Researcher: The target is an SMI1/KNR4 family protein from Nannocystis: MCPSSYPRRLLLEPHDDPRLAALLPAFSIIDPDRRGDPDALEKAWGVPLPPSFRGLIERIDGGSLRGRGGVLELWSTRSNLALWREDYRAFKSTPGARVVFFASDGGGSEFFFDVDDWYGCGRYAVLLADRGSDVTERVAPSFYAALERIVSGPPRNYERDILRRPRPPDSERE

The starting nanobody, numbered sequentially along its chain, is: QVQLVETGGGLVQPGGSLRLSCTASGFTFSRSLMTWYRQAPGKQRELVAVINPGGSRTNYTDSVRGRFTISRDNTKNMVYLQMNSLKPEDTAVYYCNVDFSRSWGQGTQVTVSS

Backbone model:
């Protein structure tokens, strides 16, 4: 049930992948003079960063990526650490299913890594969780593949959007 | 819209058993990871058990391992928590949760008292 449309090369995540450098111009960066702090994130998350994610954080401190596949708003290191409060630490529990959140879609949904492959799309697969519903979209098998999906598509699936749309409940919260 | 309804709680003596159920609707249940959490008075909500979408992989917090069993029935959109050998420290409100969402149901009270 995982996206299988990406070429095999998108499953590789080398730290210095030149394809990552090719994606940097597509980011809208708030402060181009700032760099993220991947070591601080790794310490706070308690799990190793995927190499491509580390490589991006070393070059920019937050930014927005927009394309045919949607929007990814990468949190700055400081914003991520500030959001890494008790609520998100419950998702990091040991020995549970470790998930770490790192971006939003500009709306009500947040991107996360499935560190331990609990969703069956590979370790560190990228998923998108709707904060207002419990529908989780499988985005890509890796961080780099997720970025390429945002830029190049495919567009978000109409049927998935319909399936996420709630029936009007009497007691909707958040 | 997601709805989660927990049932099966009650008062039980130490060493007893209960089976909790969570009825789920408004989402594609078979594609979702399901969890049980609990919250005792004055404590933070804590993870109890987790089950993957297919039901083939589970895990538990150490204090319940070997006593509690999470399971799911994807044809009925239900997740269960079988609780055996209950102890007073298991007293809490129990909640099911989907995909680590921030949305919670009312929960079901489990009270273990001697």
């Amino acid at each position: 049930m995982c996206p299988s449309s990406y070429p095999r090369r998108l499953l590789l995540e080398p730290h210095d992948d030149p394809r990552l450098a090719a994606l940097l111009p597509a980011f809208s960066i708030i402060d181009p003079d700032r760099r993220g702090d991947p070591d601080a994130l790794e310490k706070a998350w308690g799990v190793p960063l995927p190499p491509s994610f580390r490589g991006l954080i070393e070059r920019i401190d937050g930014g927005s990526l927009r394309g045919r596949g949607g929007v990814l708003e990468l949190w700055s290191t400081r914003s991520n650490l500030a959001l890494w409060r008790e609520d998100y630490r419950a998702f990091k529990s040991t020995p549970g299913a470790r998930v770490v959140f790192f971006a939003s879609d500009g709306g009500g949904s947040e991107f996360f890594f499935d560190v331990d492959d609990w969703y069956g799309c590979g370790r560190y697969a990228v998923l998108l969780a709707d904060r207002g519903s419990d529908v989780t979209e499988r985005v890509a098998p890796s961080f780099y593949a997720a970025l390429e999906r945002i830029v190049s598509g495919p567009p978000r699936n109409y049927e998935r959007d319909i399936l996420r749309r709630p029936r009007p409940p009497d007691s909707e919260r958040e | 819209q997601v709805q989660l309804v927990e049932t099966g709680g009650g008062l039980v003596q130490p060493g007893g058993s209960l089976r909790l159920s969570c009825t789920a609707s408004g989402f594609t249940f078979s594609r979702s990871l399901m969890t049980w959490y609990r919250q005792a008075p004055g404590k933070q909500r804590e993870l109890v058990a987790v089950i993957n979408p297919g039901g083939s992989r589970t895990n538990y917090t150490d204090s319940v391992r070997g006593r509690f069993t999470i399971s799911r029935d994807n044809t009925k959109n239900m997740v269960y928590l079988q609780m055996n050998s209950l102890k007073p420290e298991d007293t809490a409100v129990y909640y099911c949760n989907v995909d680590f969402s921030r949305s919670w149901g009312q929960g079901t009270q489990v009270t273990v008292s001697s």

Modeller: All structures and binding effects here are computed predictions, not measurements.

Researcher: The first round is S103L in the binder's CDR3, where serine has no steady target contact. Is the prediction stronger binding, weaker binding or no change?

Modeller: Much weaker binding is predicted, with no reliable placement on the target. The contacts don't explain why. The starting design stays.

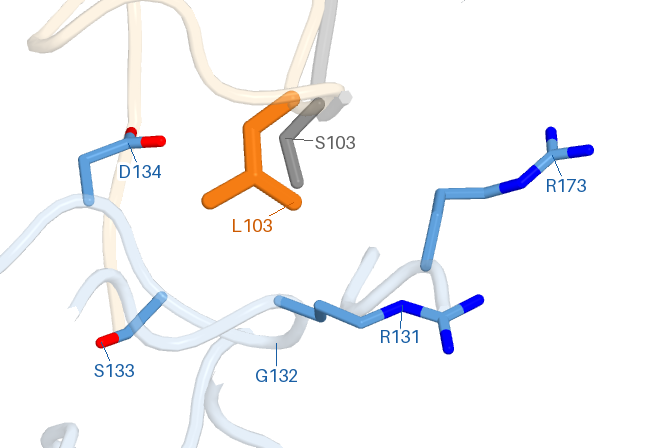
S103L is overlaid on the earlier pose near target R131 to D134, with the old side chain gray, the new one orange and target residues blue. Throughout, dashed lines are the polar contacts of just the one model drawn; the discussion ignores those that don't recur across predictions.

Researcher: In CDR1, binder L33 packs against target W118 and Y119. Does L33I make the association less stable?

Modeller: Yes, it is predicted to be less stable, and the pose becomes uncertain. Isoleucine is just as hydrophobic but branches closer to the backbone, which may fit those rings less well. L33 stays.

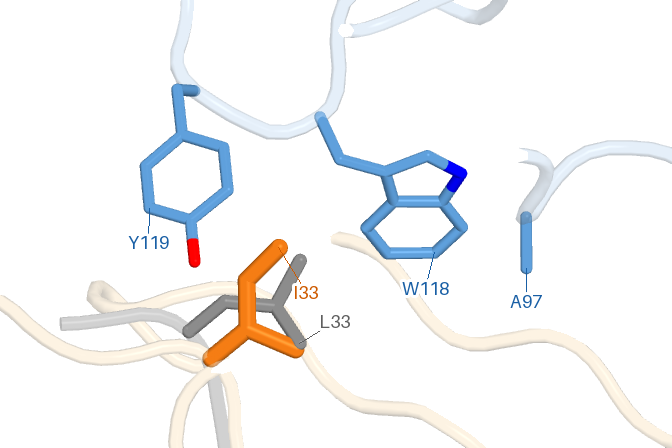
L33I is shown with target A97, W118 and Y119.

Researcher: Next come I51L in CDR2, and S101W and R102Y in CDR3. I51 grazes target W118, and S101 grazes F91. R102 forms a salt bridge with target D87 and a hydrogen bond to Y88, and lies near the like-charged R131. Does this set weaken the interaction?

Modeller: Yes, the predicted interaction weakens, without a dependable pose. Tyrosine cannot keep the salt bridge, but the three effects can't be separated. None is kept.

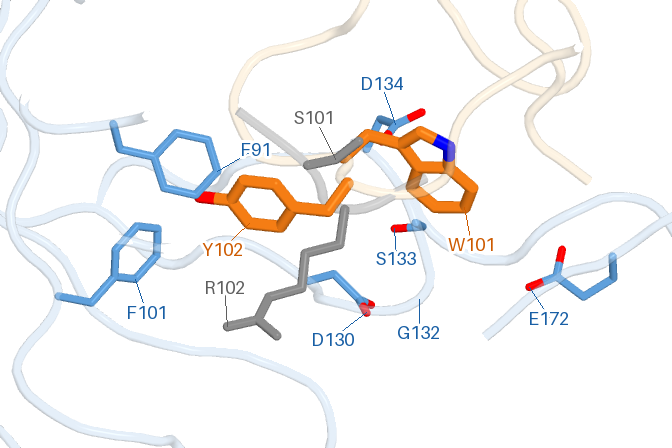
R102Y and S101W are overlaid on the earlier pose near target F91, F101 and D130.

Researcher: Binder N59 in CDR2 hydrogen-bonds to the backbone of target P95 and packs against P95 and W118. Is N59D stronger, weaker or the same?

Modeller: Stronger, by prediction, so it becomes the best design so far. Aspartate keeps the shape, adds a negative charge and retains only the W118 contact. The contacts don't account for the gain.

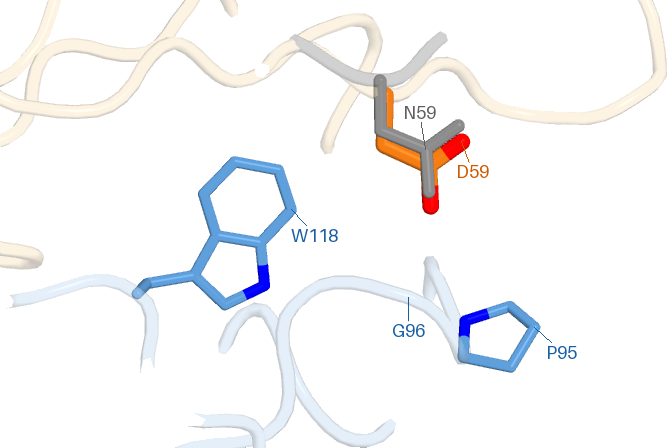
N59D is shown with target P95, G96 and W118.

Researcher: Now L33F, V50I and S103G together. L33 rests on target W118 and Y119, V50 in CDR2 rests on A97 and W118, and S103 brushes R131, G132 and D134. Is the association less stable?

Modeller: Yes, far less stable in the prediction, with no trustworthy pose. Two larger side chains might crowd W118, though the glycine could also matter. All are dropped.

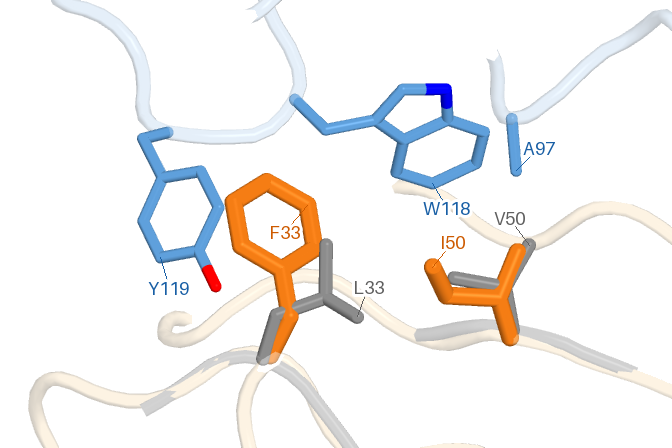
L33F and V50I are overlaid on the earlier pose beside target A97, W118 and Y119.

Researcher: Binder D59 packs against target W118. Does D59Y weaken the interaction?

Modeller: Yes, it is expected to weaken greatly. Tyrosine packs against target T94, P95 and W118, and binder R102 gains packing on Y88, so more contact need not mean a better design. The position may prefer a small, negative side chain. D59 stays.

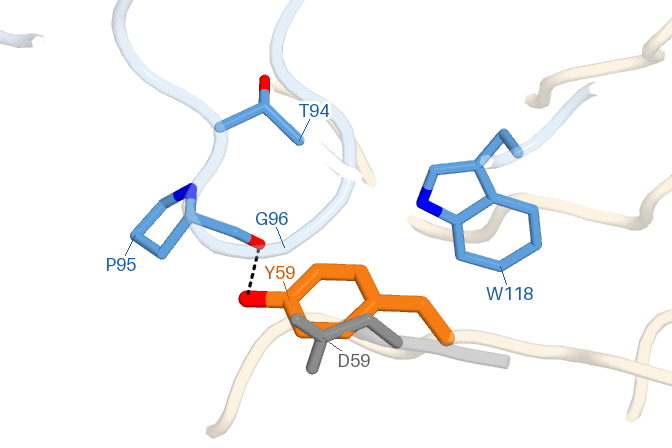
D59Y is shown with target T94, P95, G96 and W118.

Researcher: Binder S101 now packs against target D134 and hydrogen-bonds to it. Where does S101K fall: stronger, weaker or unchanged?

Modeller: It is predicted stronger and joins the best design so far. Lysine packs against target D130 and hydrogen-bonds to the backbone of S133 and V135. Its long reach and positive tip probably suit the backbone oxygens of this acidic loop. The pose also shifts, bringing binder framework residues Y37 and W104 against target R89 and Y88, respectively.

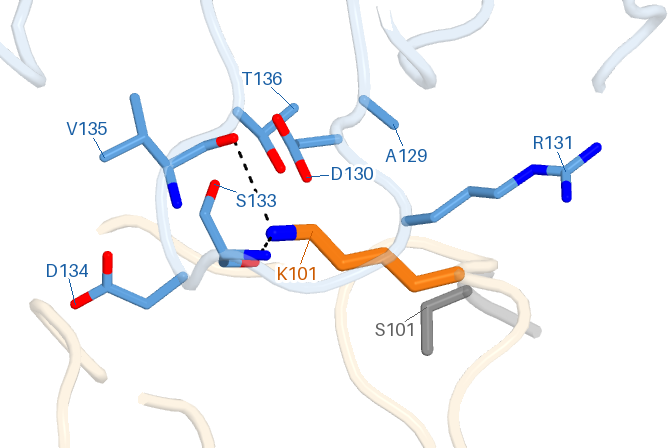
S101K is shown with target D130, S133, D134 and V135.

Researcher: Binder N97, at the start of CDR3, has no lasting target contact. Does N97D destabilize the association?

Modeller: Yes, predicted stability falls. Aspartate makes no steady contact either, but the pose moves. Binder R102 gains a salt bridge with target D87, while Y37 and W104 lose their new packing. The effect seems indirect, and the edit is set aside.

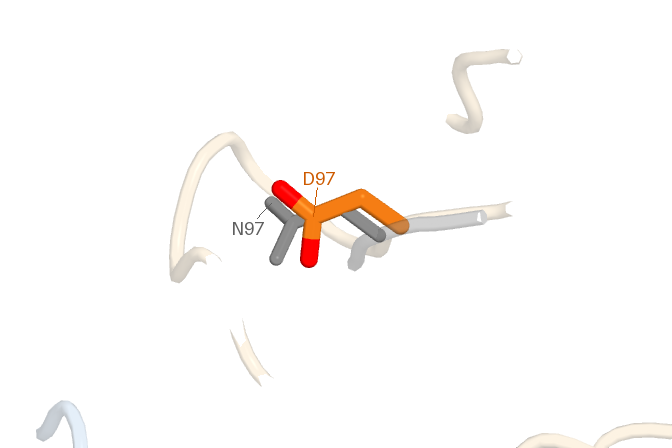
N97D is shown with no target residue close enough to draw.

Researcher: Binder V50 sits against target A97 and W118. Does V50Y weaken the interaction?

Modeller: Yes, sharply, in the prediction, and no convincing pose emerges. A space that suits valine probably cannot hold a tyrosine ring. V50 stays.

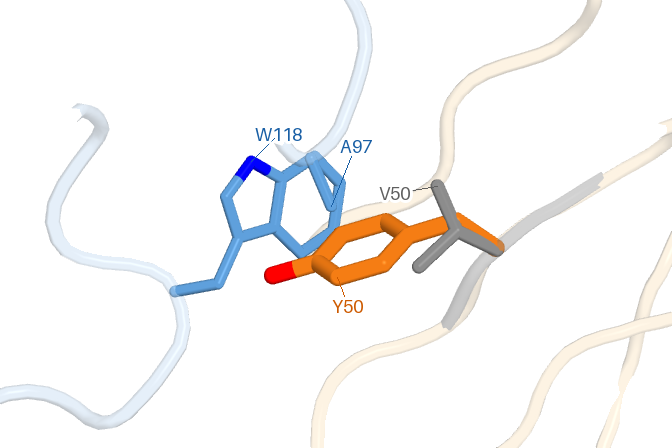
V50Y is overlaid on the earlier pose beside target A97 and W118.

Researcher: This round combines L33M, D99R and K101S. L33 touches target W118 and Y119. D99 in CDR3 packs against and hydrogen-bonds to Y119 and T136. K101 touches D130 and bonds to the S133 and V135 backbone. Stronger, weaker or no change?

Modeller: Predicted binding is much weaker, with no reliable pose. The set reverses the charge at 99, undoes the helpful lysine and reshapes 33, so no single edit can be blamed. It is dropped.

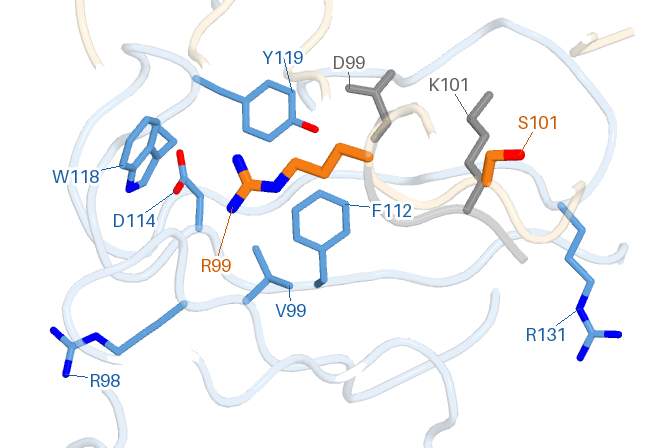
D99R and K101S are overlaid on the earlier pose near target V99, W118, Y119 and R131.

Researcher: What about R57H, D59N and K101S? R57 in CDR2 hydrogen-bonds to the backbone of target D116 and D117. Both it and D59 pack against W118, while K101 holds the loop from D130 to V135. Is the association less stable?

Modeller: Yes, far less stable by prediction, and the placement is uncertain. Two edits undo the earlier gains, leaving the starting design plus R57H. The shorter histidine may also fail to reach that backbone. Nothing is kept.

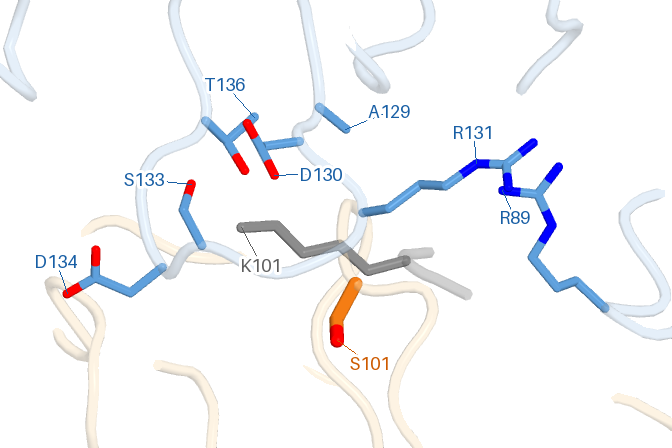
K101S is overlaid on the earlier pose near target D130, S133, D134 and T136.

Researcher: Binder F100 in CDR3 packs against target F91, V99 and F101, and its backbone hydrogen-bonds to R89. Does F100L weaken the interaction?

Modeller: Yes, the modelled interaction weakens greatly. Leucine keeps target F91 and V99 but loses F101 and the R89 bond. The pose shifts, and binder W104 leaves target Y88. This hydrophobic patch probably needs the broad aromatic ring, so F100 stays.

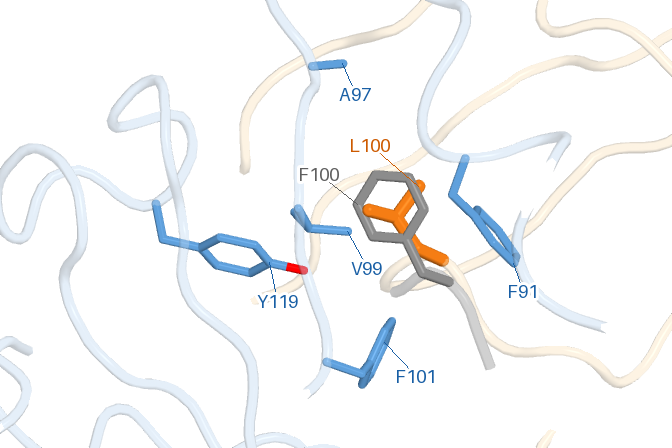
F100L is shown with target F91, V99 and F101.

Researcher: Then P53N, D59S and F100I. P53 in CDR2 lightly touches target W118, Y119 and R138, D59 rests on W118, and F100 sits against F91, V99 and F101. Stronger, weaker or the same?

Modeller: Much weaker is the prediction, without a credible pose. Losing the ring at 100 fits the previous round, but the other edits may contribute. The set is dropped.

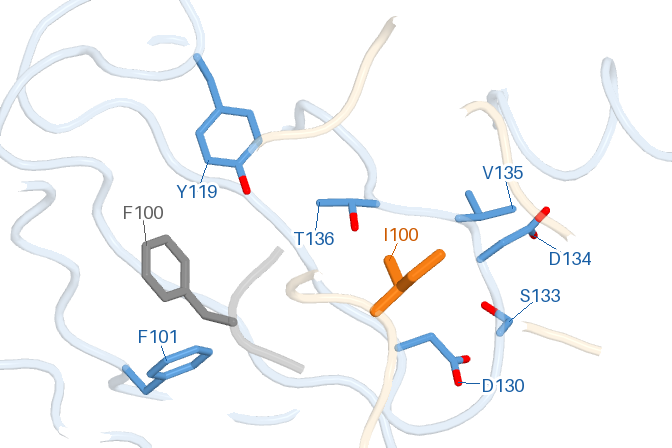
F100I is overlaid on the earlier pose near target F101, Y119 and T136.

Researcher: Binder D99 packs against target Y119 and T136 and hydrogen-bonds to both. Does D99Y make the association less stable?

Modeller: Yes, predicted stability drops steeply. Tyrosine instead packs against target A97 and V99 and bonds to the A97 backbone. The pose shifts, and CDR1 loses contacts with target D134 and R138. A compact carboxylate, accepting hydrogen bonds from two hydroxyls, probably anchors the binder in a way the ring cannot. D99 stays.

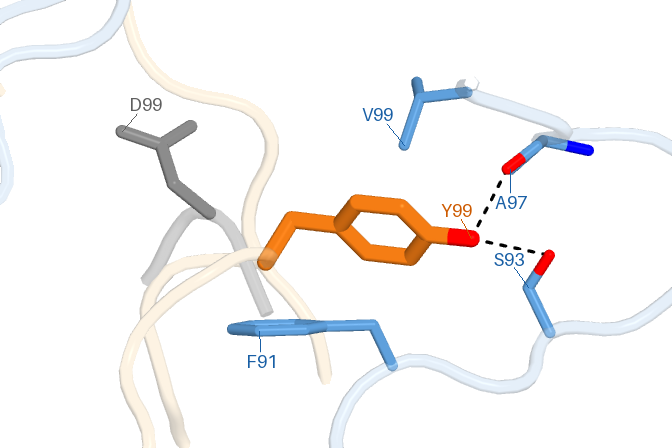
D99Y is shown with the old binder overlaid on the new pose, near target F91, A97 and V99.

Researcher: Next are L33A, D59N and F100D. L33 and D59 both touch target W118, L33 also touches Y119, and F100 meets the F91 patch. Does the interaction weaken?

Modeller: Yes, it is predicted to weaken greatly, with no dependable placement. Shrinking one hydrophobic side chain, charging another and undoing N59D could each cost something. None is kept.

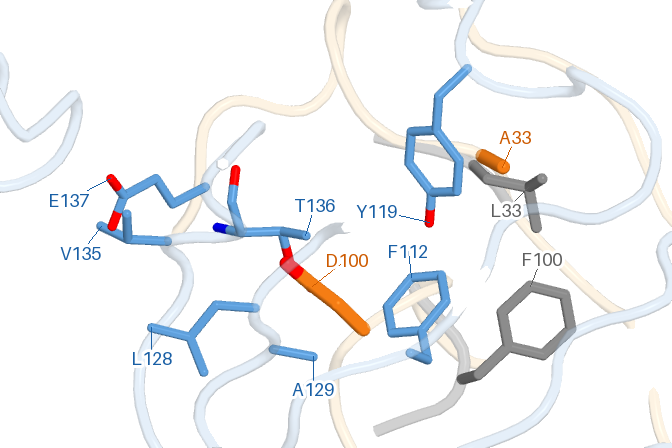
F100D and L33A are overlaid on the earlier pose near target F112, Y119 and T136.

Researcher: Consider F27W, N97D and S103L. F27 in CDR1 packs against target D134, N97 has no steady contact, and S103 hydrogen-bonds to the backbone of target R131. Stronger, weaker or no change?

Modeller: Stronger binding is predicted, and all three are kept. W27 spans target S133 and D134, D97 still has no steady contact, and L103 only grazes R131. The pose shifts: binder T28 gains a backbone hydrogen bond to D134, and K101 gains one to R131 and packs against A129. The Y37 contact with R89 and the W104 contact with Y88 are lost.

The larger ring may help cover this loop, but F27W is never tested alone. The other two edits each fare worse alone, so their effects appear to depend on context.

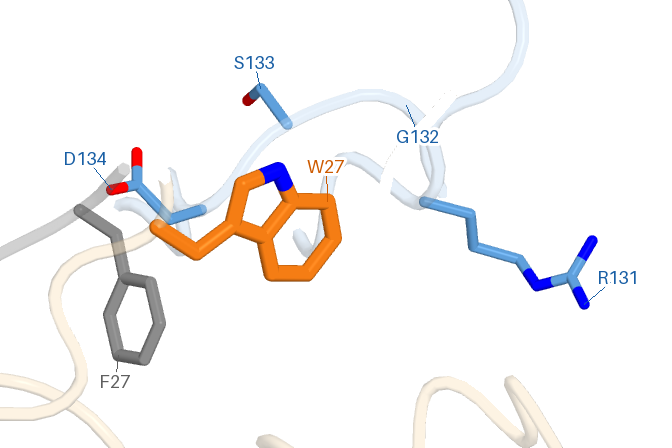
F27W is shown with target R131, G132, S133 and D134.

Researcher: Which design is best overall?

Modeller: That one, carrying F27W, N59D, N97D, S101K and S103L. It is predicted to bind far better than the start, with a confidently modelled interface: QVQLVETGGGLVQPGGSLRLSCTASGWTFSRSLMTWYRQAPGKQRELVAVINPGGSRTDYTDSVRGRFTISRDNTKNMVYLQMNSLKPEDTAVYYCDVDFKRLWGQGTQVTVSS

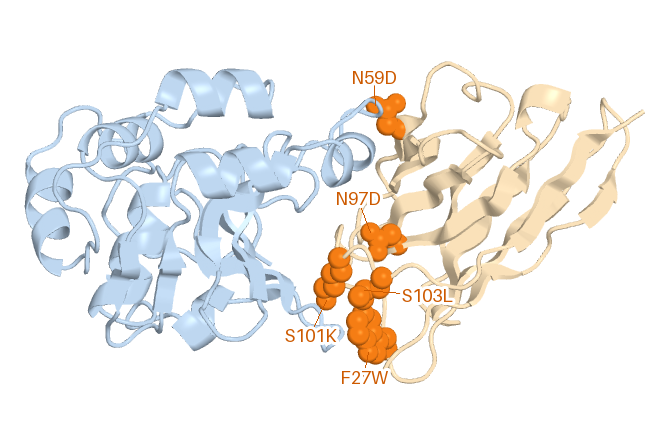
The final complex shows the target in pale blue, the binder in pale orange and the changed side chains as orange spheres.

Researcher: What does this target want from a binder?

Modeller: The predictions favor a close fit around target W118 and Y119, with leucine at binder 33 and compact valine at 50. Beside them, R57 reaches the target backbone at D116 and D117, and aspartate at 59 does better than asparagine or tyrosine.

In CDR3, they favor aspartate at 99 for target Y119 and T136, an aromatic ring at 100 for F91 and V99, and a long, positive lysine at 101 for the backbone from D130 to V135. Tryptophan at 27 covers the same loop, though its support comes only in combination with D97 and L103.

They disfavor tyrosine at 50, 59 or 99, isoleucine at 33 and the loss of the ring at 100, even where the replacement looks conservative or adds contacts.